# Fitting a minibinder to bacterial glutaredoxin

The starting design was an 85-residue helical minibinder that rested its third and fourth helices against a bacterial glutaredoxin, a small redox protein.

Target sequence: MSNVVLYTKAYCPFCQRALALLDSKGVDYTNIDIGVHPERRDEMIDKANGGYTVPQIFINDEHIGGCDDMMAIEAQGLLDAKLNA

Starting binder: GKSEEELFEEFLEEAEPKQKEKLEEFYEEHPDKFKDREVVFYELSDVFEEVMEEKYPDLELNSEHLERYFNMVMRLYREFRRKNR

A model of the two together, with the target as the first chain:
């Protein structure tokens, strides 16, 4: 239904928190580990308009931001609508 | 031999003073970025990786360990922000 992509790396508690939220909602996401795939880092930065940290979260090609950004959307009750669009 | 829990406790004790030093260095060099806790955490992750690689290469971390590491870094970050307002 929706296309959810995250860029992450190992030893990243913010990444773990973001993934845990999506897991709790049964989301089928694509997880791109930029430590394993360093060649994917530049594409992340380009799509994130210069955001260079992990996680970076995209839903249906919309840049959501990082963990705190997604948690804020969830706290507002708006994340489910984005995930089901 | 030490248990994985004992090794992790040693890791945290070893990492804490190095994390404090890195926080001070990062603030001096990039005070404008210090408001974003995900950026600060990302920048401090080099210290985590260095200590793990050099002294604890066989230690495997679970999600609980990552949460405890996260809590230590965030405590240091919050203390530092209060002192430098």
């Amino acid at each position: 239904m929706s296309n959810v992509v995250l860029y992450t790396k190992a030893y990243c508690p913010f990444c773990q928190r973001a993934l845990a939220l999506l897991d709790s909602k049964g989301v089928d996401y694509t997880n791109i580990d930029i430590g394993v795939h360093p060649e994917r880092r530049d594409e992340m930065i380009d799509k994130a308009n210069g955001g260079y940290t992990v996680p970076q979260i995209f839903i249906n090609d919309e840049h959501i931001g990082g963990c705190d950004d997604m948690m804020a959307i969830e706290a507002q009750g708006l994340l489910d609508a984005k995930l089901n669009a | 031999g030490k248990s994985e829990e004992e090794l992790f406790e040693e890791f945290l004790e070893e990492a804490e003073p190095k994390q404090k030093e890195k926080l001070e260095e990062f603030y001096e060099e990039h005070p404008d970025k210090f408001k974003d806790r995900e950026v600060v955490f990302y920048e401090l992750s080099d210290v985590f990786e260095e200590v793990m690689e050099e002294k604890y290469p066989d230690l495997e971390l679970n999600s609980e360990h990552l949460e405890r590491y996260f809590n230590m870094v965030m405590r240091l970050y919050r203390e530092f922000r209060r002192k430098n307002r």

Binder F41 and F70 lay against target P13 and F14, while binder F48, L61 and L66 gathered around target Y11. Binder E38 hydrogen-bonded to the backbone of target C67 and D68, and binder Y42 covered target Y52, T53 and V54. Salt bridges joined binder R37, E49 and E67 to target D68, K9 and R17, respectively.

All structures and binding outcomes here are computed predictions, untested by experiment. Each mutant was made from, and compared with, the baseline: the best design up to that point.

## 1. F41I/S45E/F70L

F41I/S45E/F70L ranked worse. The new glutamate formed a salt bridge with target K9, but the two aliphatic replacements no longer reached target P13 (from position 41) and R17 (from position 70). Binder E38 also lost its hydrogen bond to target C67, and together these losses may have outweighed the new contacts.

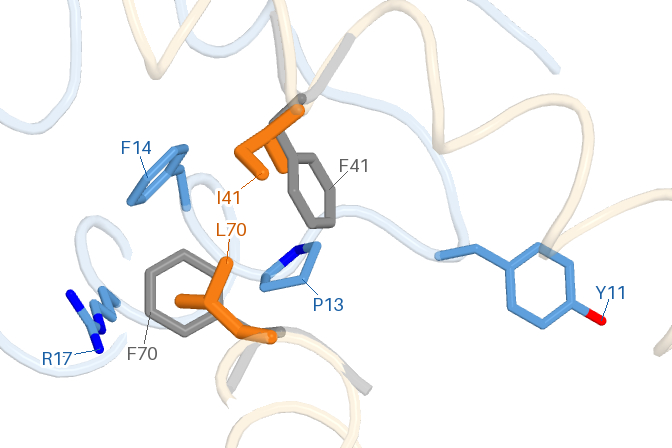
F70L and F41I near target Y11, P13, F14 and R17, with old side chains gray, new ones orange and target residues blue. Here and below, any dashes link polar atoms that lie close in one sampled model; some don't hold up in repeat predictions, and the text doesn't count them.

## 2. M52L

M52L was a predicted gain and became the baseline. Methionine had made no lasting contact, whereas leucine settled against target Y11. Its branched, less flexible side chain probably helped fill out the hydrophobic cluster around that ring.

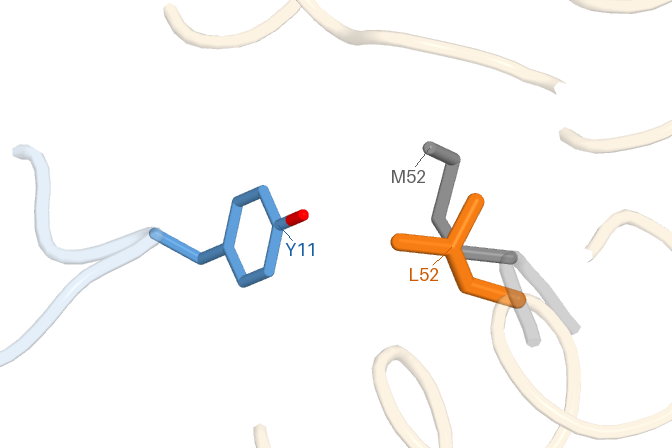
M52L beside target Y11.

## 3. F41I

With F41I alone, predicted affinity decreased. Phenylalanine had spanned target P13 and F14, but isoleucine reached only F14. Aromatic faces stack well against proline rings, which may be why a smaller hydrophobic residue fell short.

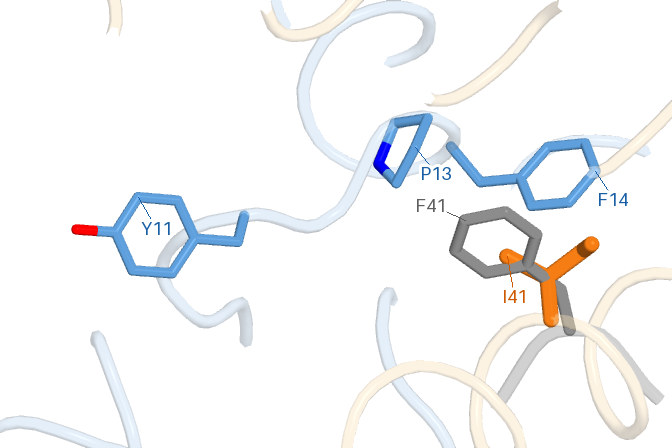
F41I beside target Y11, P13 and F14.

## 4. E43Y

E43Y produced a large predicted loss. The glutamate, on helix 3, had hydrogen-bonded to target Y52, and the tyrosine found no stable partner on the target. A carboxylate is a good acceptor for a tyrosine hydroxyl, a role the bulky ring apparently could not take over.

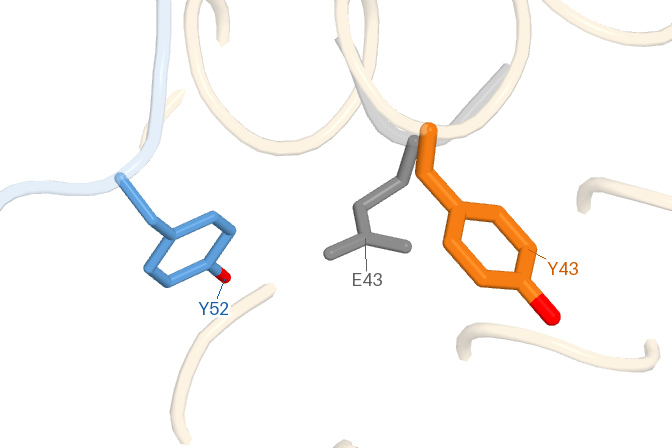
E43Y near target Y52.

## 5. D32E/D36T/F41I

D32E/D36T/F41I was a much poorer predicted binder. Position 41 again lost target P13. Positions 32 and 36, in helix 2 and the following loop, made no persistent target contact before or after, so the extra damage is hard to assign. Binder R37 did come close to target R17, possibly adding repulsion between positive charges.

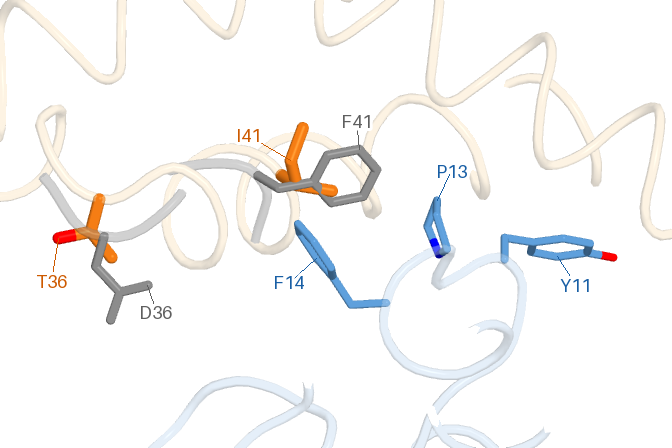
F41I and D36T with target Y11, P13 and F14.

## 6. E9D/K20R/F41I

Predicted affinity was lower for E9D/K20R/F41I. Both helix 1 substitutions preserved charge and stayed off the interface. The result resembled F41I alone, including the missing contact with target P13, even though binder D46 gained a salt bridge to target K9.

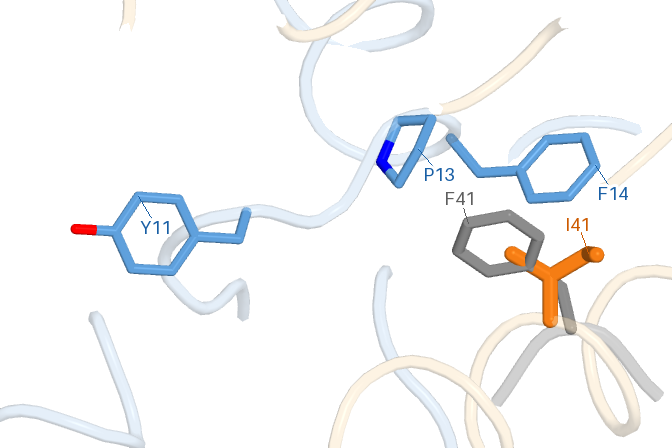
F41I facing target Y11, P13 and F14.

## 7. E38Y/F41M/E49Y

E38Y/F41M/E49Y ranked far worse, and the binder could not be placed reliably on the target. The substitutions removed the carboxylate that bonded to the target backbone, the ring against target P13 and the charge paired with target K9. Their separate effects are unknown.

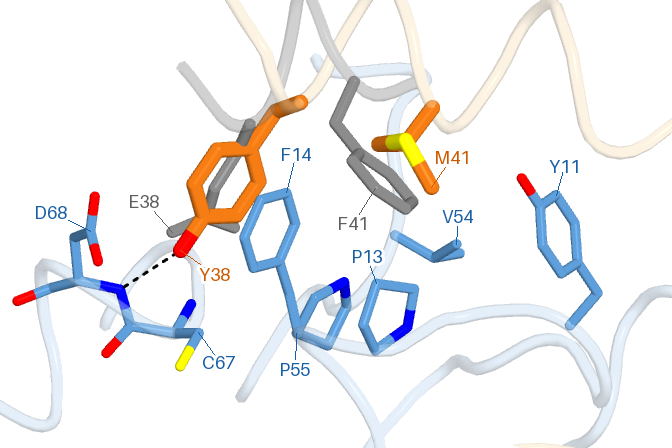
E38Y and F41M with target residues including P13, F14, C67 and D68.

## 8. A15L/F26I/R85Q

Predicted affinity increased with A15L/F26I/R85Q, and all three joined M52L in the baseline. Positions 15 and 26 lay in helix 1 and position 85 at the binder's tail. None engaged the target steadily in either form, so the contacts do not explain the gain.

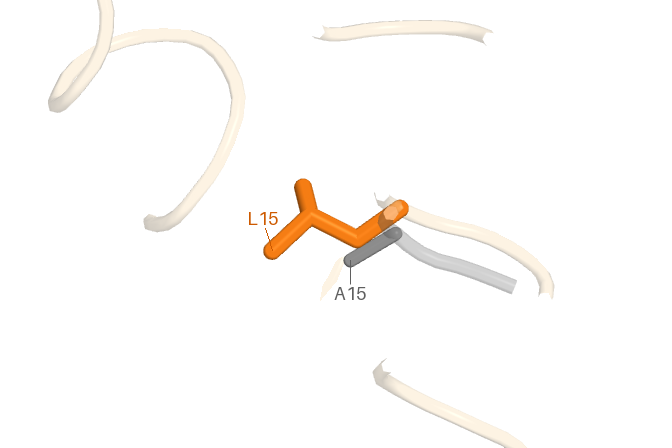
A15L, with no target residue near enough to show.

## 9. F70L

F70L brought a large predicted loss. Leucine still touched target P13, F14 and R17, but binder E43 lost its hydrogen bond to target Y52, and binder E38 its packing against target C67. The broad phenylalanine ring may have helped seat the whole interface.

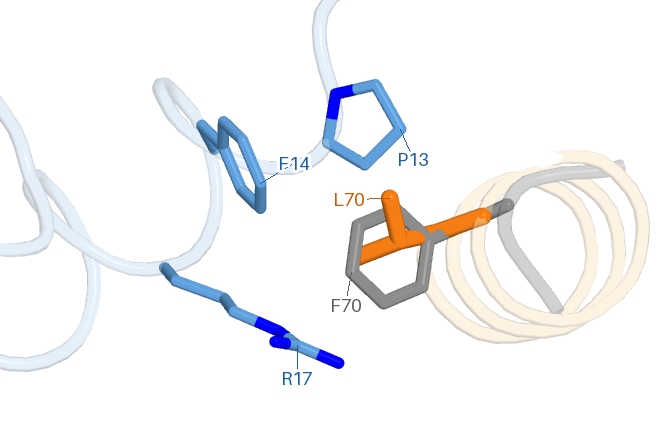
F70L against target P13, F14 and R17.

## 10. E38V

Predicted affinity was far lower with E38V. Valine touched target T53, giving up the glutamate's contacts with target F14, C67 and D68, including both backbone hydrogen bonds. Backbone NH groups near the start of a helix welcome a carboxylate, which probably made glutamate worthwhile despite the nearby negative charge of target D68.

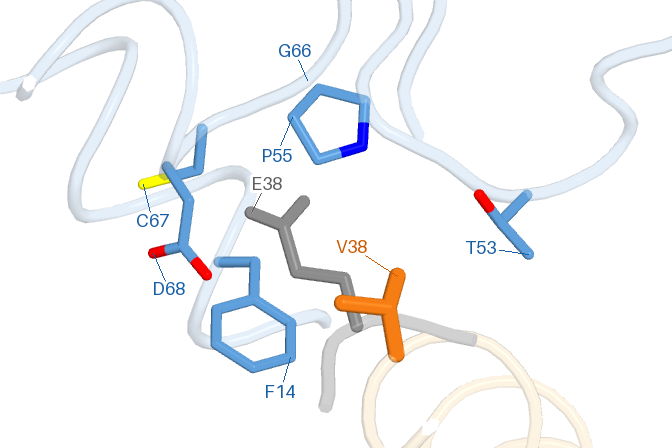
E38V among target residues including F14, T53, C67 and D68.

## 11. E38M/V39T/F41L

E38M/V39T/F41L was a far poorer predicted binder. Methionine lay against target C67 and D68 without the hydrogen bonds, while leucine missed target P13. Position 39 only grazed the target either way, making the other two substitutions the likelier causes.

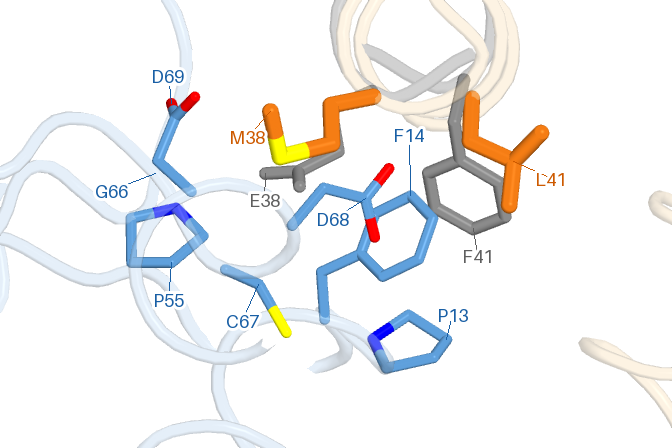
E38M and F41L near target P13, F14, C67 and D68.

## 12. E38Y/L52A/F70M

For E38Y/L52A/F70M, predicted affinity decreased sharply, and no dependable bound arrangement emerged. The old side chains had met three target patches: the C67 and D68 backbone, Y11, and the surface of P13, F14 and R17. Disturbing all three may have left too little to orient the binder.

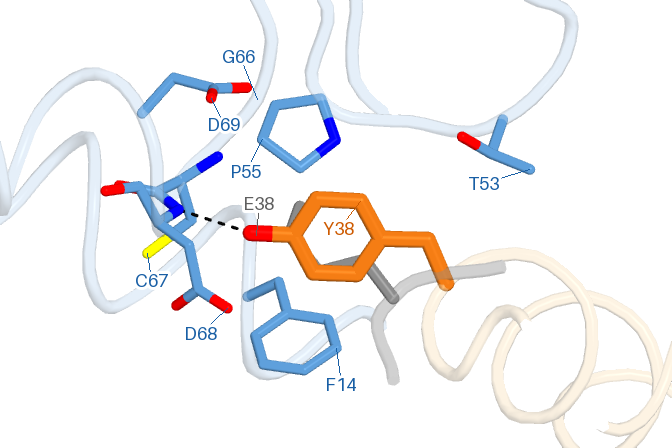
E38Y with target residues including F14, C67 and D68.

## 13. S45E/F70L/R81K

S45E/F70L/R81K ranked much worse. In this baseline, binder S45 hydrogen-bonded to target K9, whereas glutamate merely brushed target C12, without the salt bridge seen in mutant 1. Binder L70 lost target R17, and position 81 remained outside the interface. F70L alone had already caused a large predicted loss, so the part played by S45E is unclear.

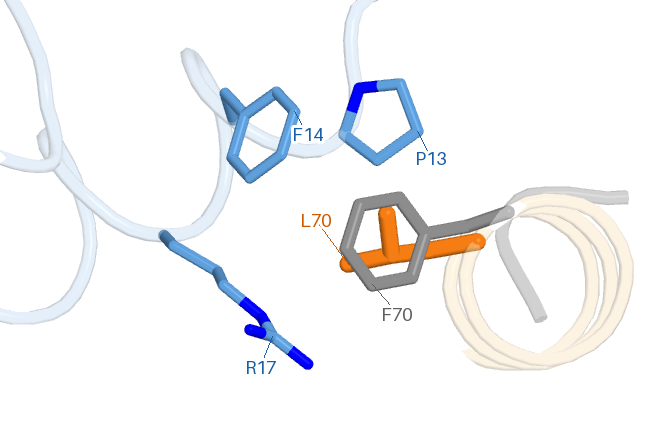
F70L beside target P13, F14 and R17.

## 14. R37A/V39G/F70E

A large predicted loss followed R37A/V39G/F70E. Binder E70 gained a salt bridge to target R17 but left target F14, and alanine at 37 gave up the bridge to target D68. Glycine may also have loosened helix 3. The new charge pair evidently did not compensate for the combined changes.

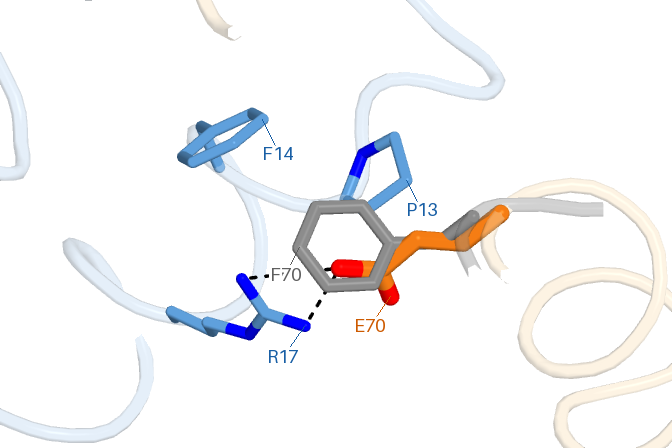
F70E beside target P13, F14 and R17.

## 15. E38A/F41I/E49D

E38A/F41I/E49D had much lower predicted affinity. Aspartate preserved the salt bridge to target K9, but alanine could not hydrogen-bond to target C67 and D68, and isoleucine again missed target P13. Both losses echoed the single substitutions at these positions.

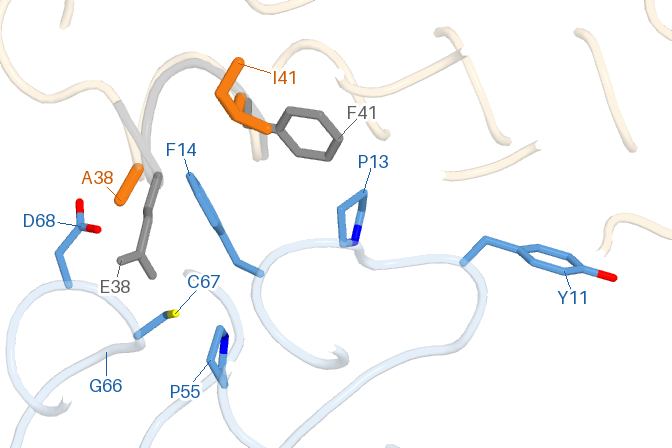
E38A and F41I near target P13, F14, C67 and D68.

## 16. R37K/E38A/Y42A

R37K/E38A/Y42A ranked far worse, with its position on the target left uncertain. Lysine retained a positive charge, but the alanines removed the backbone-bonding glutamate and a tyrosine that had covered target Y52, T53 and V54 and hydrogen-bonded to target R41. Helix 3 probably lost much of its grip.

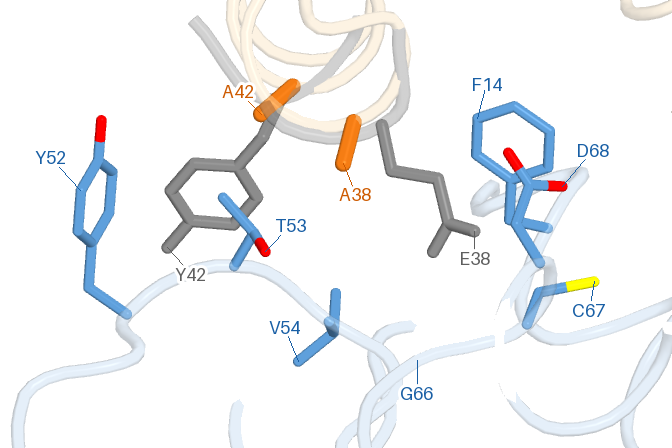
E38A and Y42A with target residues including Y52, T53, V54, C67 and D68.

## 17. K33V

K33V was a poorer predicted binder. The lysine had reached from helix 2 to hydrogen-bond with target Y52. Short, nonpolar valine held no contact there, which plausibly accounts for the decline.

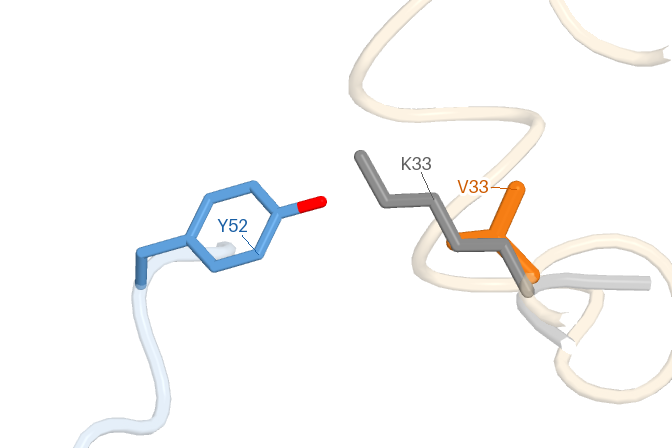
K33V near target Y52.

## 18. L61I

L61I gave a predicted gain and was kept. This loop position touched target Y11 with either side chain. Elsewhere, binder E38 gained packing against target G66, and binder S63 a backbone hydrogen bond with target Q16. Branching closer to the main chain may have adjusted the loop and the binder's seating.

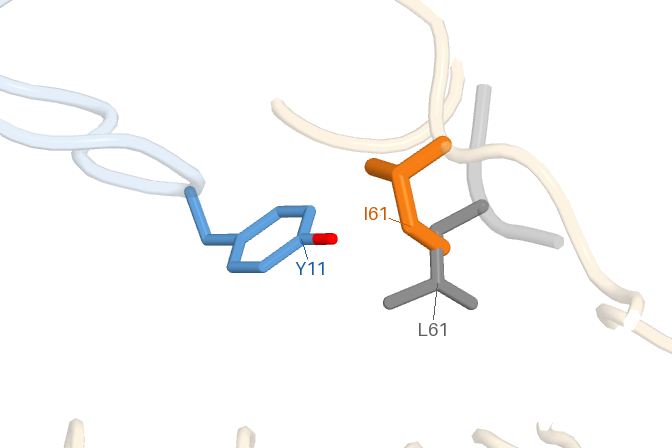
L61I beside target Y11.

## The final design and what this target wants

The best design came from mutant 18 and carried A15L/F26I/M52L/L61I/R85Q. It ranked far better than the start, with a confidently predicted interface.

Final binder: GKSEEELFEEFLEELEPKQKEKLEEIYEEHPDKFKDREVVFYELSDVFEEVLEEKYPDLEINSEHLERYFNMVMRLYREFRRKNQ

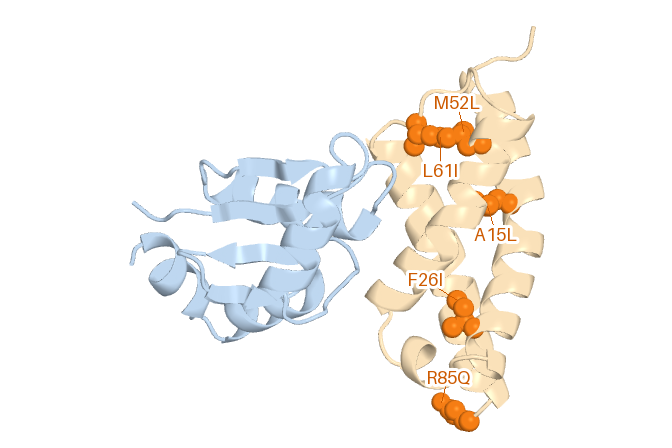
The final complex, with the target pale blue, the binder pale orange and side chains that differ from the start as orange spheres.

The predictions favor phenylalanines at binder positions 41 and 70 over target P13 and F14, and a glutamate at 38 to accept hydrogen bonds from the backbone of target C67 and D68. Target Y52 is best served by long polar partners, binder E43 and K33. Target Y11 suits a hydrophobic surround of binder F48, L52, I61 and L66, where two modest substitutions each raised predicted affinity. Binder Y42 and the salt bridges from binder R37, E49 and E67 round out the modelled interface, although none was changed on its own.

The predictions argue against trading either phenylalanine over target P13 for an aliphatic side chain, or replacing the hydrogen-bonding residues at binder 33, 38 and 43 with nonpolar or aromatic ones. They also favor preserving those contacts over adding charge pairs, since several mutants gained a salt bridge and still ranked worse.